User: The target is a 4Fe-4S ferredoxin-type domain-containing protein from Chloroflexota.

Target sequence: MTSIVRGIYQINVYKELCKACGLCVAWCPQDVLAADAEGYPITPHLAQCINCKLCERHCPDFAIEVIPPEVEVADVQSILHAR

Starting minibinder: PMLEHFGMSVRELMYYEERYIPEIIRAVHSSSEFRNYMKRMKKAGRVDADELRNRLRIHLRNFSEREIDEMAKLIQMHVEYPDEYVEFMRRQLQ

Predicted starting complex, target first:
């Protein structure tokens, strides 16, 4: 495989923890996040995420997480020898 | 009053947020047991400090007892002073 696909960061929100305070939307510098009609975060511009962690750092309910994308295998030797 | 209650300066809060929040988030999202515990605490609006420290030891490995104590205070602040915390963080944003 010579085609490299750069992954998009994923954002997971546990709504059972989230209180729809809006801090994550307010702090996102890339406009990744927006609030739905009830105030919960949605990700209309997910591909713009740069993993700056500001949404995580400012969530008082620990309800939002930025998940690294599936990456191309950049160092197979390192992965195989880690264990 | 929030920070004073916990004996924490603004600089300490910002440092603990940067250092510990990502690890707490990972634990919450990787363990349904810890996530359900967090949900119960937030619904109750208060924390049993000994239980919280024990749970942190289980789900956040490789942290010293001092670090566990600091994380527990941070979580307790978020659980017991949620409105004050939100207002504080909004002021940081302007």
């Amino acid at each position: 495989m010579t085609s490299i696909v750069r992954g998009i960061y994923q954002i997971n929100v546990y709504k059972e923890l989230c209180k729809a305070c809006g801090l994550c939307v307010a702090w996102c510098p890339q406009d990744v996040l927006a609030a739905d009609a009830e105030g919960y975060p949605i990700t209309p511009h997910l591909a713009q995420c740069i993993n700056c962690k500001l949404c995580e750092r400012h969530c008082p309910d620990f309800a939002i997480e930025v998940i690294p994308p599936e990456v191309e295998v950049a160092d197979v030797q390192s992965i195989l020898h880690a264990r | 009053p929030m920070l004073e209650h916990f004996g924490m300066s603004v600089r300490e809060l910002m440092y603990y947020e940067e250092r510990y929040i990502p690890e707490i988030i990972r634990a919450v999202h990787s363990s349904s047991e810890f996530r359900n515990y967090m949900k119960r605490m937030k619904k109750a609006g208060r924390v049993d400090a000994d239980e919280l420290r024990n749970r942190l030891r289980i789900h956040l490995r490789n942290f010293s007892e001092r670090e566990i104590d600091e994380m527990a205070k941070l979580i307790q602040m978020h659980v017991e002073y949620p409105d004050e915390y939100v207002e504080f963080m909004r002021r940081q944003l302007q």

Model: All structures and binding effects discussed here are predicted by computation, not measured in a laboratory.

User: What does Ile25→Tyr do in the binder's second helix?

Model: It scores level with the starting design, which remains the working design. Ile25 rests against the target's Glu56, Phe62 and Glu65. Tyrosine gives up Glu65 but hydrogen-bonds to the target's Ile64 backbone. Losses elsewhere, including binder His29's hydrogen bond to Glu65, may cancel that gain.

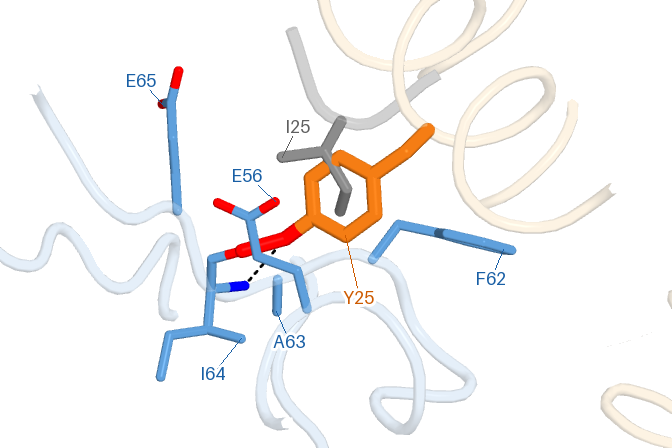
Ile25→Tyr beside the target's Glu56 and Phe62 through Glu65, with the old side chain gray, the new one orange and target residues blue. Here and below, any dashes link polar atoms that lie close in one sampled model; some don't hold up in repeat predictions, and the text doesn't count them.

User: And Gln92→Arg, in the sixth helix?

Model: The predicted effect is neutral, so Gln92 stays. Either side chain lies against the target's Trp27. Arginine also brings a positive charge near the target's Arg57, and binder Tyr85 loses its hydrogen bond to that residue's backbone, apparently at little net cost.

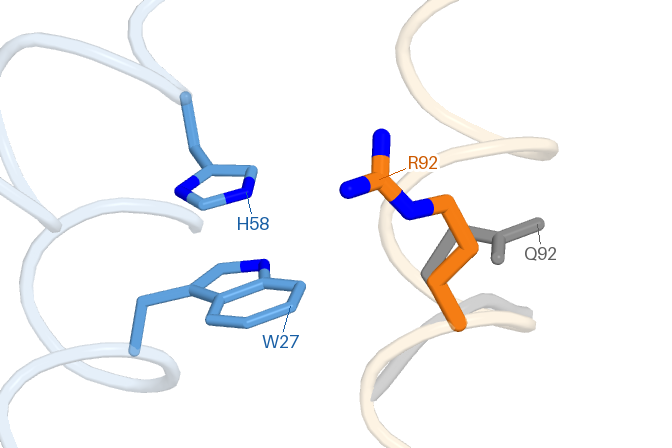
Gln92→Arg with the target's Trp27 and His58.

User: What about Ile24→Met + Arg90→Gln?

Model: The pair scores about the same as the working design and is not kept. In the second helix, methionine takes over isoleucine's contact with the target's Phe62. In the sixth, Arg90 hydrogen-bonds to the target's Cys21 backbone, whereas glutamine only grazes Cys21 and Leu23. That bond seems dispensable, at least in this combination.

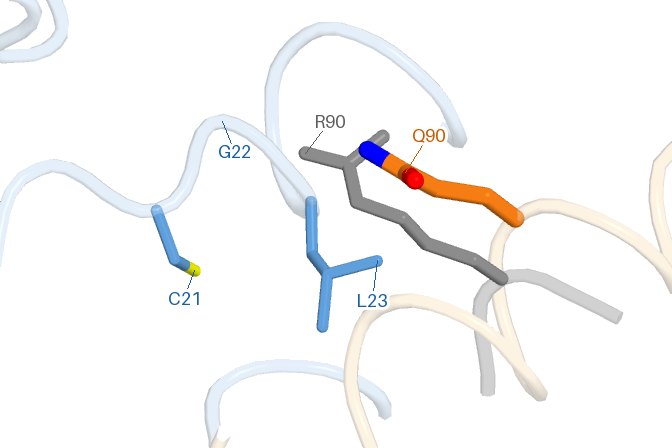
Arg90→Gln near the target's Cys21, Gly22 and Leu23.

User: How does Ile75→Tyr fare in the fifth helix?

Model: It is predicted to bind about equally well, and Ile75 is retained. Both residues touch the target's Phe62, so the aromatic ring finds no new partner.

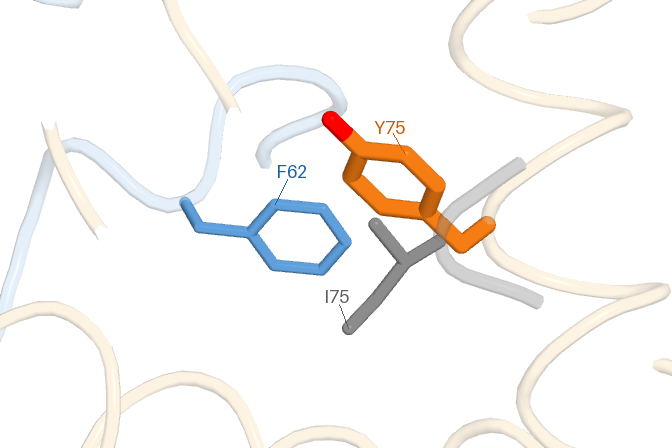
Ile75→Tyr next to the target's Phe62.

User: What happens with His78→Met, in the same helix?

Model: This scores above the working design and replaces it. His78 sits against the target's Pro60 and Phe62 and hydrogen-bonds to the Pro60 backbone. Methionine keeps the packing without the bond, and binder His29 also loses its bond to the target's Glu65. A flexible, nonpolar side chain probably suits these two hydrophobic rings better than polar histidine does.

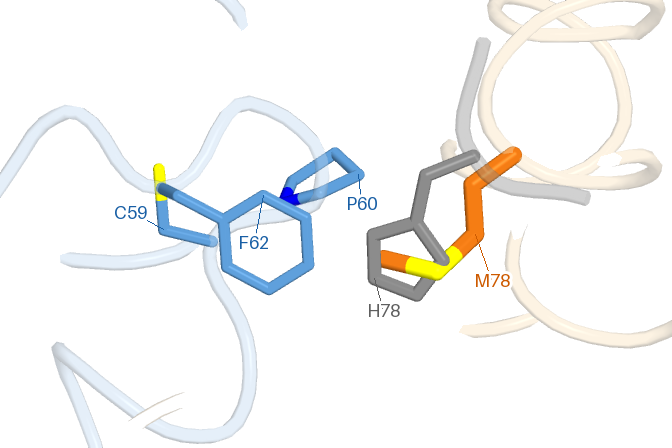
His78→Met with the target's Cys59, Pro60 and Phe62.

User: What does Glu17→Asp + Ile24→His do in the second helix?

Model: The predicted effect is strongly negative, and the pair is dropped. Glu17 forms a salt bridge with the target's Arg57, and Ile24 touches its Phe62. The variant cannot be placed reliably on the target, so its contacts are unknown. Aspartate may be too short, or histidine too polar, but the trial cannot separate them.

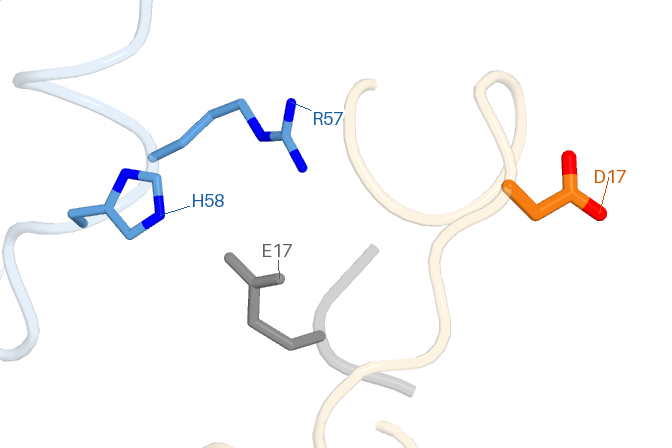
Glu17→Asp near the target's Arg57 and His58, with the variant laid onto the earlier design's pose.

User: And Lys39→Met, in the third helix?

Model: It scores on a par with the working design, so Lys39 stays. Both side chains lean on the target's Leu17, suggesting that this contact needs the carbon chain more than the charge.

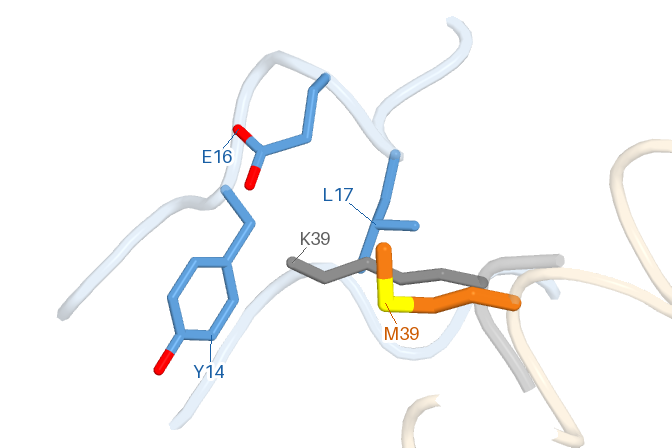
Lys39→Met beside the target's Tyr14, Glu16 and Leu17.

User: What about Arg90→Leu?

Model: This variant is predicted to bind worse and is set aside. Leucine exchanges the hydrogen bond to the target's Cys21 backbone for a nonpolar contact with its Leu23. Since glutamine also lacked that bond and was tolerated in the earlier pair, the position may simply prefer a polar side chain.

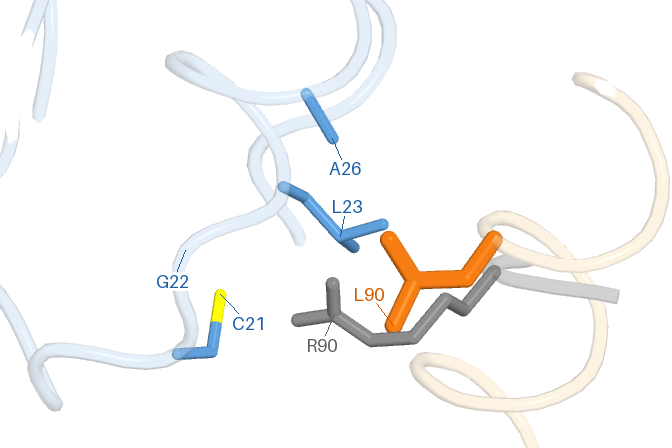
Arg90→Leu with the target's Cys21, Gly22, Leu23 and Ala26.

User: How does Glu17→Gln fare?

Model: It scores far above the working design and is carried forward. The salt bridge with the target's Arg57 gives way to hydrogen bonds with the Arg57 backbone and with His58, plus packing against both. Binder Pro22 also reaches Arg57. Glutamine has glutamate's length, but its amide can donate hydrogen bonds as well as accept them, which probably lets it fit more closely here.

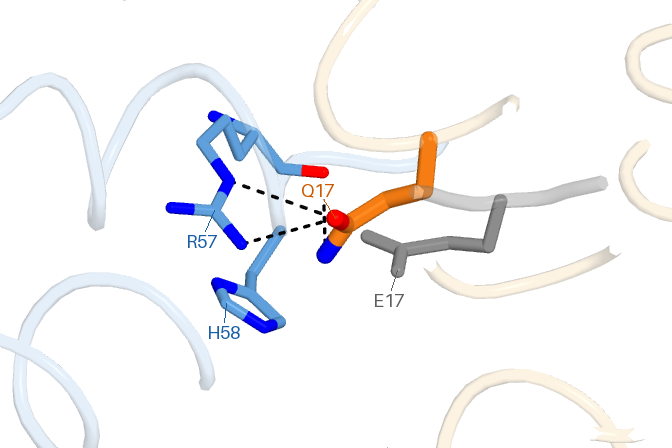
Glu17→Gln with the target's Arg57 and His58.

User: What does Leu93→Trp do, near the end of the sixth helix?

Model: The predicted effect is large and negative, so Leu93 stays. Tryptophan meets the same target residues as leucine, Ala26 and Trp27, but binder Gln17 loses its contact with the target's Arg57 and its hydrogen bond to His58. The bulky ring may shift how the binder sits.

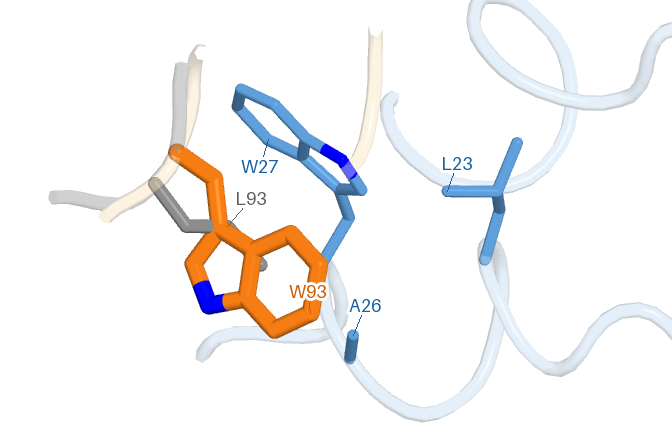
Leu93→Trp beside the target's Leu23, Ala26 and Trp27.

User: And Leu93→Tyr?

Model: It scores below the working design, though less severely, and is not kept. Tyrosine preserves both of leucine's contacts and adds a hydrogen bond to the target's Ala26 backbone. The contacts alone do not explain the decline, but both aromatic results suggest that leucine's size suits this spot.

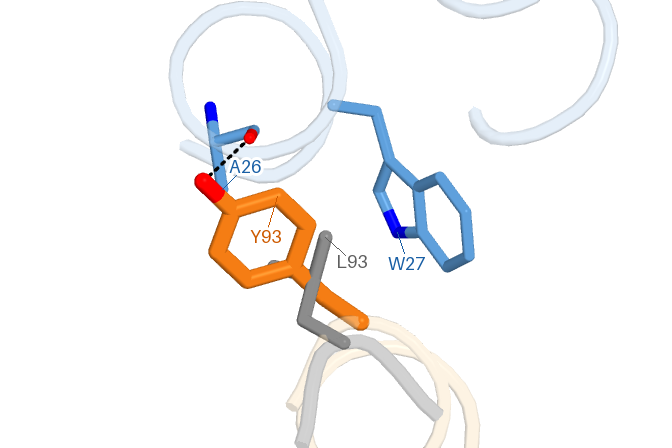
Leu93→Tyr against the target's Ala26 and Trp27.

User: What happens with Gln17→Lys + Ile25→Leu?

Model: The pair is predicted to bind much worse and is discarded. Lysine loses glutamine's hydrogen bonds and only brushes the target's His58. Leucine keeps the target's Glu56 and Phe62 but trades Glu65 for Arg57, while binder Arg26 loses a salt bridge with Glu56. A positive charge near Arg57 is a plausible cause, though neither mutation is tested alone.

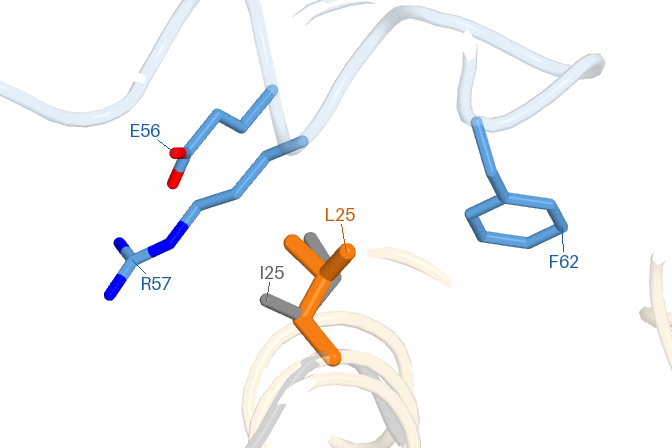
Ile25→Leu with the target's Glu56, Arg57 and Phe62, the old binder laid onto the new pose.

User: What about Ile21→Lys, in the second helix?

Model: It scores far below the working design, so Ile21 remains. Isoleucine nestles against the target's Arg57 and Phe62. Lysine replaces that packing with a hydrogen bond to the Arg57 backbone, and binder Gln17 loses its bonds to Arg57 and His58. The charged side chain likely both uncovers a hydrophobic patch and displaces Gln17.

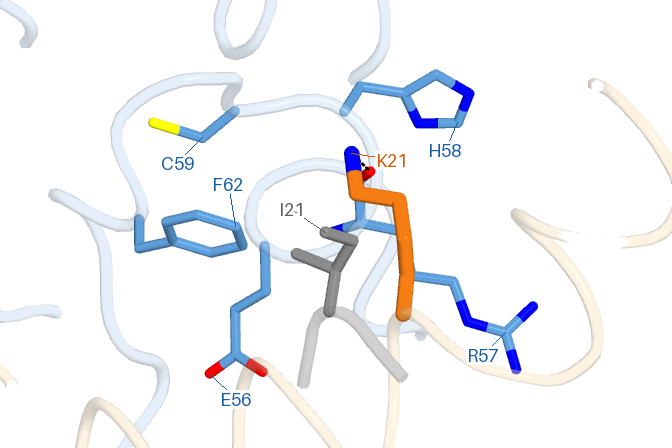
Ile21→Lys among the target's Glu56 through Cys59 and Phe62.

User: How does Gln17→Glu + Arg90→Phe fare?

Model: The predicted effect is negative, and neither is adopted. Glutamate restores the salt bridge with the target's Arg57 and still bonds to His58, but loses the backbone bond and the packing. Phenylalanine leaves the target's Cys21 to lie across Gly22, Leu23 and Ala26. The earlier comparison at position 17 suggests that glutamate could explain the decline, leaving phenylalanine's own effect uncertain.

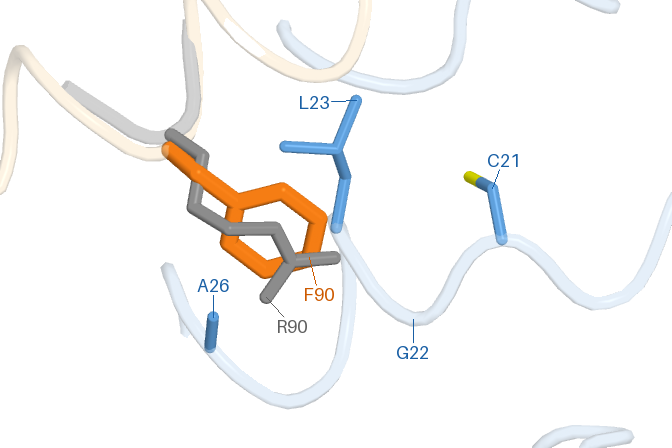
Arg90→Phe with the target's Cys21, Gly22, Leu23 and Ala26.

User: And Arg90→Glu + Gln92→Tyr?

Model: Predicted binding is much worse, so the working design stands. Arg90 bonds to the target's Cys21 backbone and Gln92 touches its Trp27, but the variant has no dependable modelled position to compare. Glutamate cannot donate arginine's hydrogen bond and reverses the charge, though the bulkier tyrosine could also be responsible.

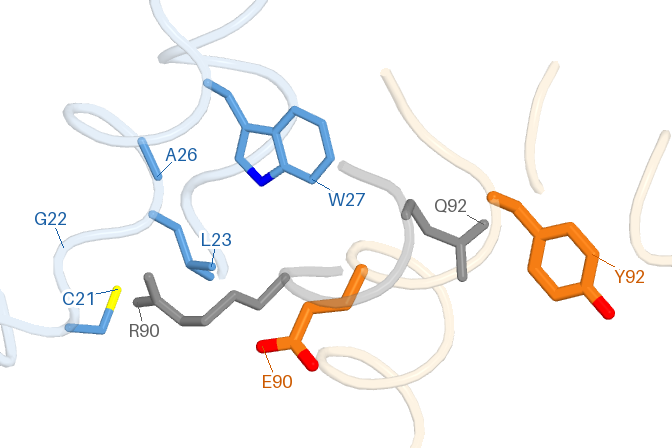
Arg90→Glu + Gln92→Tyr near the target's Cys21, Gly22, Leu23, Ala26 and Trp27.

User: What does Ile25→Thr + Met89→Phe do?

Model: The predicted effect is positive, and the pair joins the working design. The smaller threonine keeps the target's Glu65 but releases Glu56 and Phe62, while binder Ile75 regains contact with Phe62. In the sixth helix, phenylalanine preserves methionine's contacts with the target's Leu23 and His58 and its backbone hydrogen bond to Trp27. The ring may fill that space better, or polar threonine may suit the acidic neighbor, but neither can be credited alone.

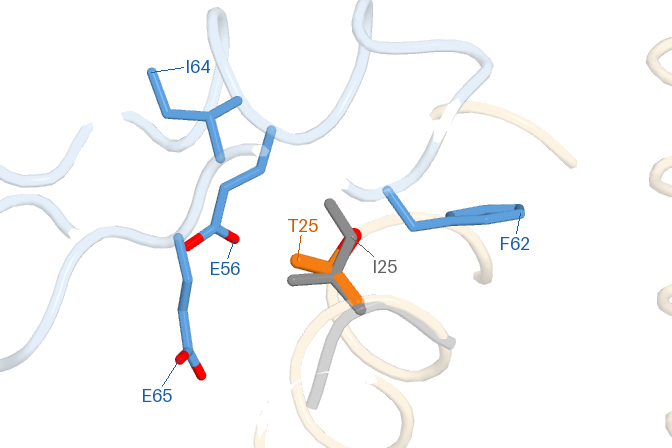
Ile25→Thr with the target's Glu56, Phe62, Ile64 and Glu65.

User: What about Phe89→Tyr?

Model: It scores level with the working design, and Phe89 stays. The contacts with the target's Leu23, His58 and Trp27 are unchanged, so the added hydroxyl seems to be tolerated without contributing.

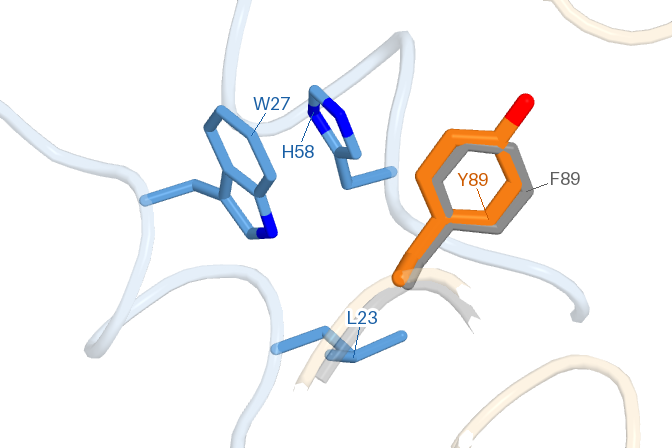
Phe89→Tyr among the target's Leu23, Trp27 and His58.

User: And Ile24→Phe + Arg26→Lys, in the second helix?

Model: This pair is predicted to bind worse and is not kept. Phenylalanine still touches the target's Phe62, but binder Val28 no longer does. Arg26 sits near the target's like-charged Lys53, whereas lysine only skims Glu65. Crowding around Phe62 might outweigh any relief from repulsion, though the two effects are not separated.

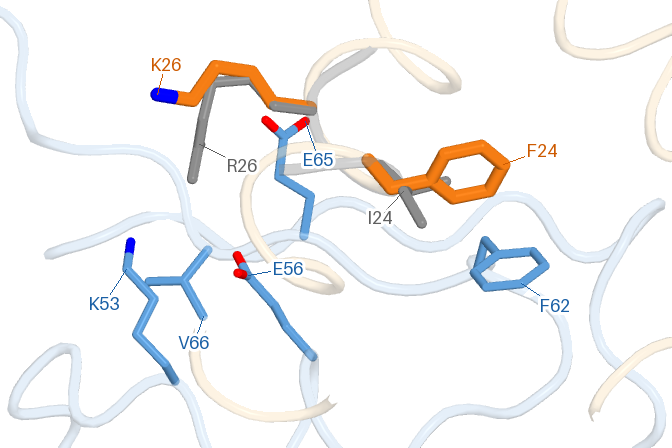
Arg26→Lys + Ile24→Phe with the target's Lys53, Glu56, Phe62, Glu65 and Val66.

User: Which design is best overall?

Model: The one carrying Glu17→Gln + Ile25→Thr + His78→Met + Met89→Phe. It is predicted to bind far better than the starting design, and its interface is modelled with confidence.

Final sequence: PMLEHFGMSVRELMYYQERYIPEITRAVHSSSEFRNYMKRMKKAGRVDADELRNRLRIHLRNFSEREIDEMAKLIQMMVEYPDEYVEFFRRQLQ

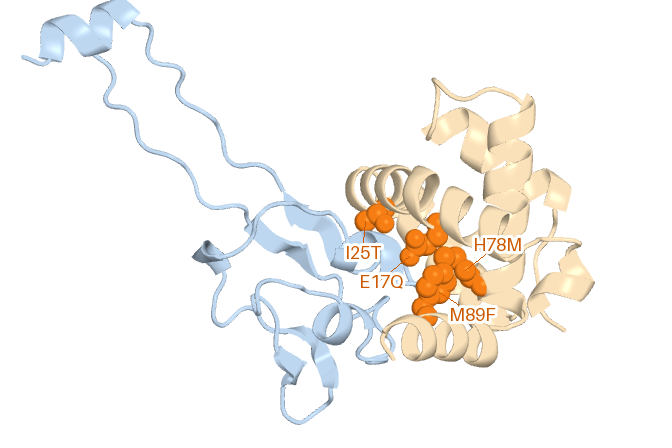
The whole final complex, with the target pale blue, the binder pale orange and side chains that differ from the start as orange spheres.

User: What does this target want from a binder?

Model: The predictions favor nonpolar side chains around the target's Pro60 and Phe62, supplied by binder Ile21, Ile24, Val28, Met38, Ile75 and Met78. At the target's Arg57 and His58, they favor a neutral amide, binder Gln17, over a salt-bridging glutamate.

The patch formed by the target's Leu23, Ala26 and Trp27 is covered by binder Val86, Leu93 and an aromatic ring at 89, which is favored together with Thr25. Binder position 90 appears to prefer a polar residue such as arginine. Binder His29, Arg35 and Lys42 add polar contacts with the target's Asn12 and Glu65, Tyr14, and Asp61, respectively, although no trial mutates them.

The predictions argue against lysine at binder position 21, leucine at 90 and aromatic rings at 93. They also disfavor aspartate or lysine at 17, histidine or phenylalanine at 24 and glutamate at 90, though only on the evidence of paired mutations. An added hydrogen bond is no guarantee of better predicted binding, especially when it disturbs the packing around the target's Phe62 or the fit of binder Gln17.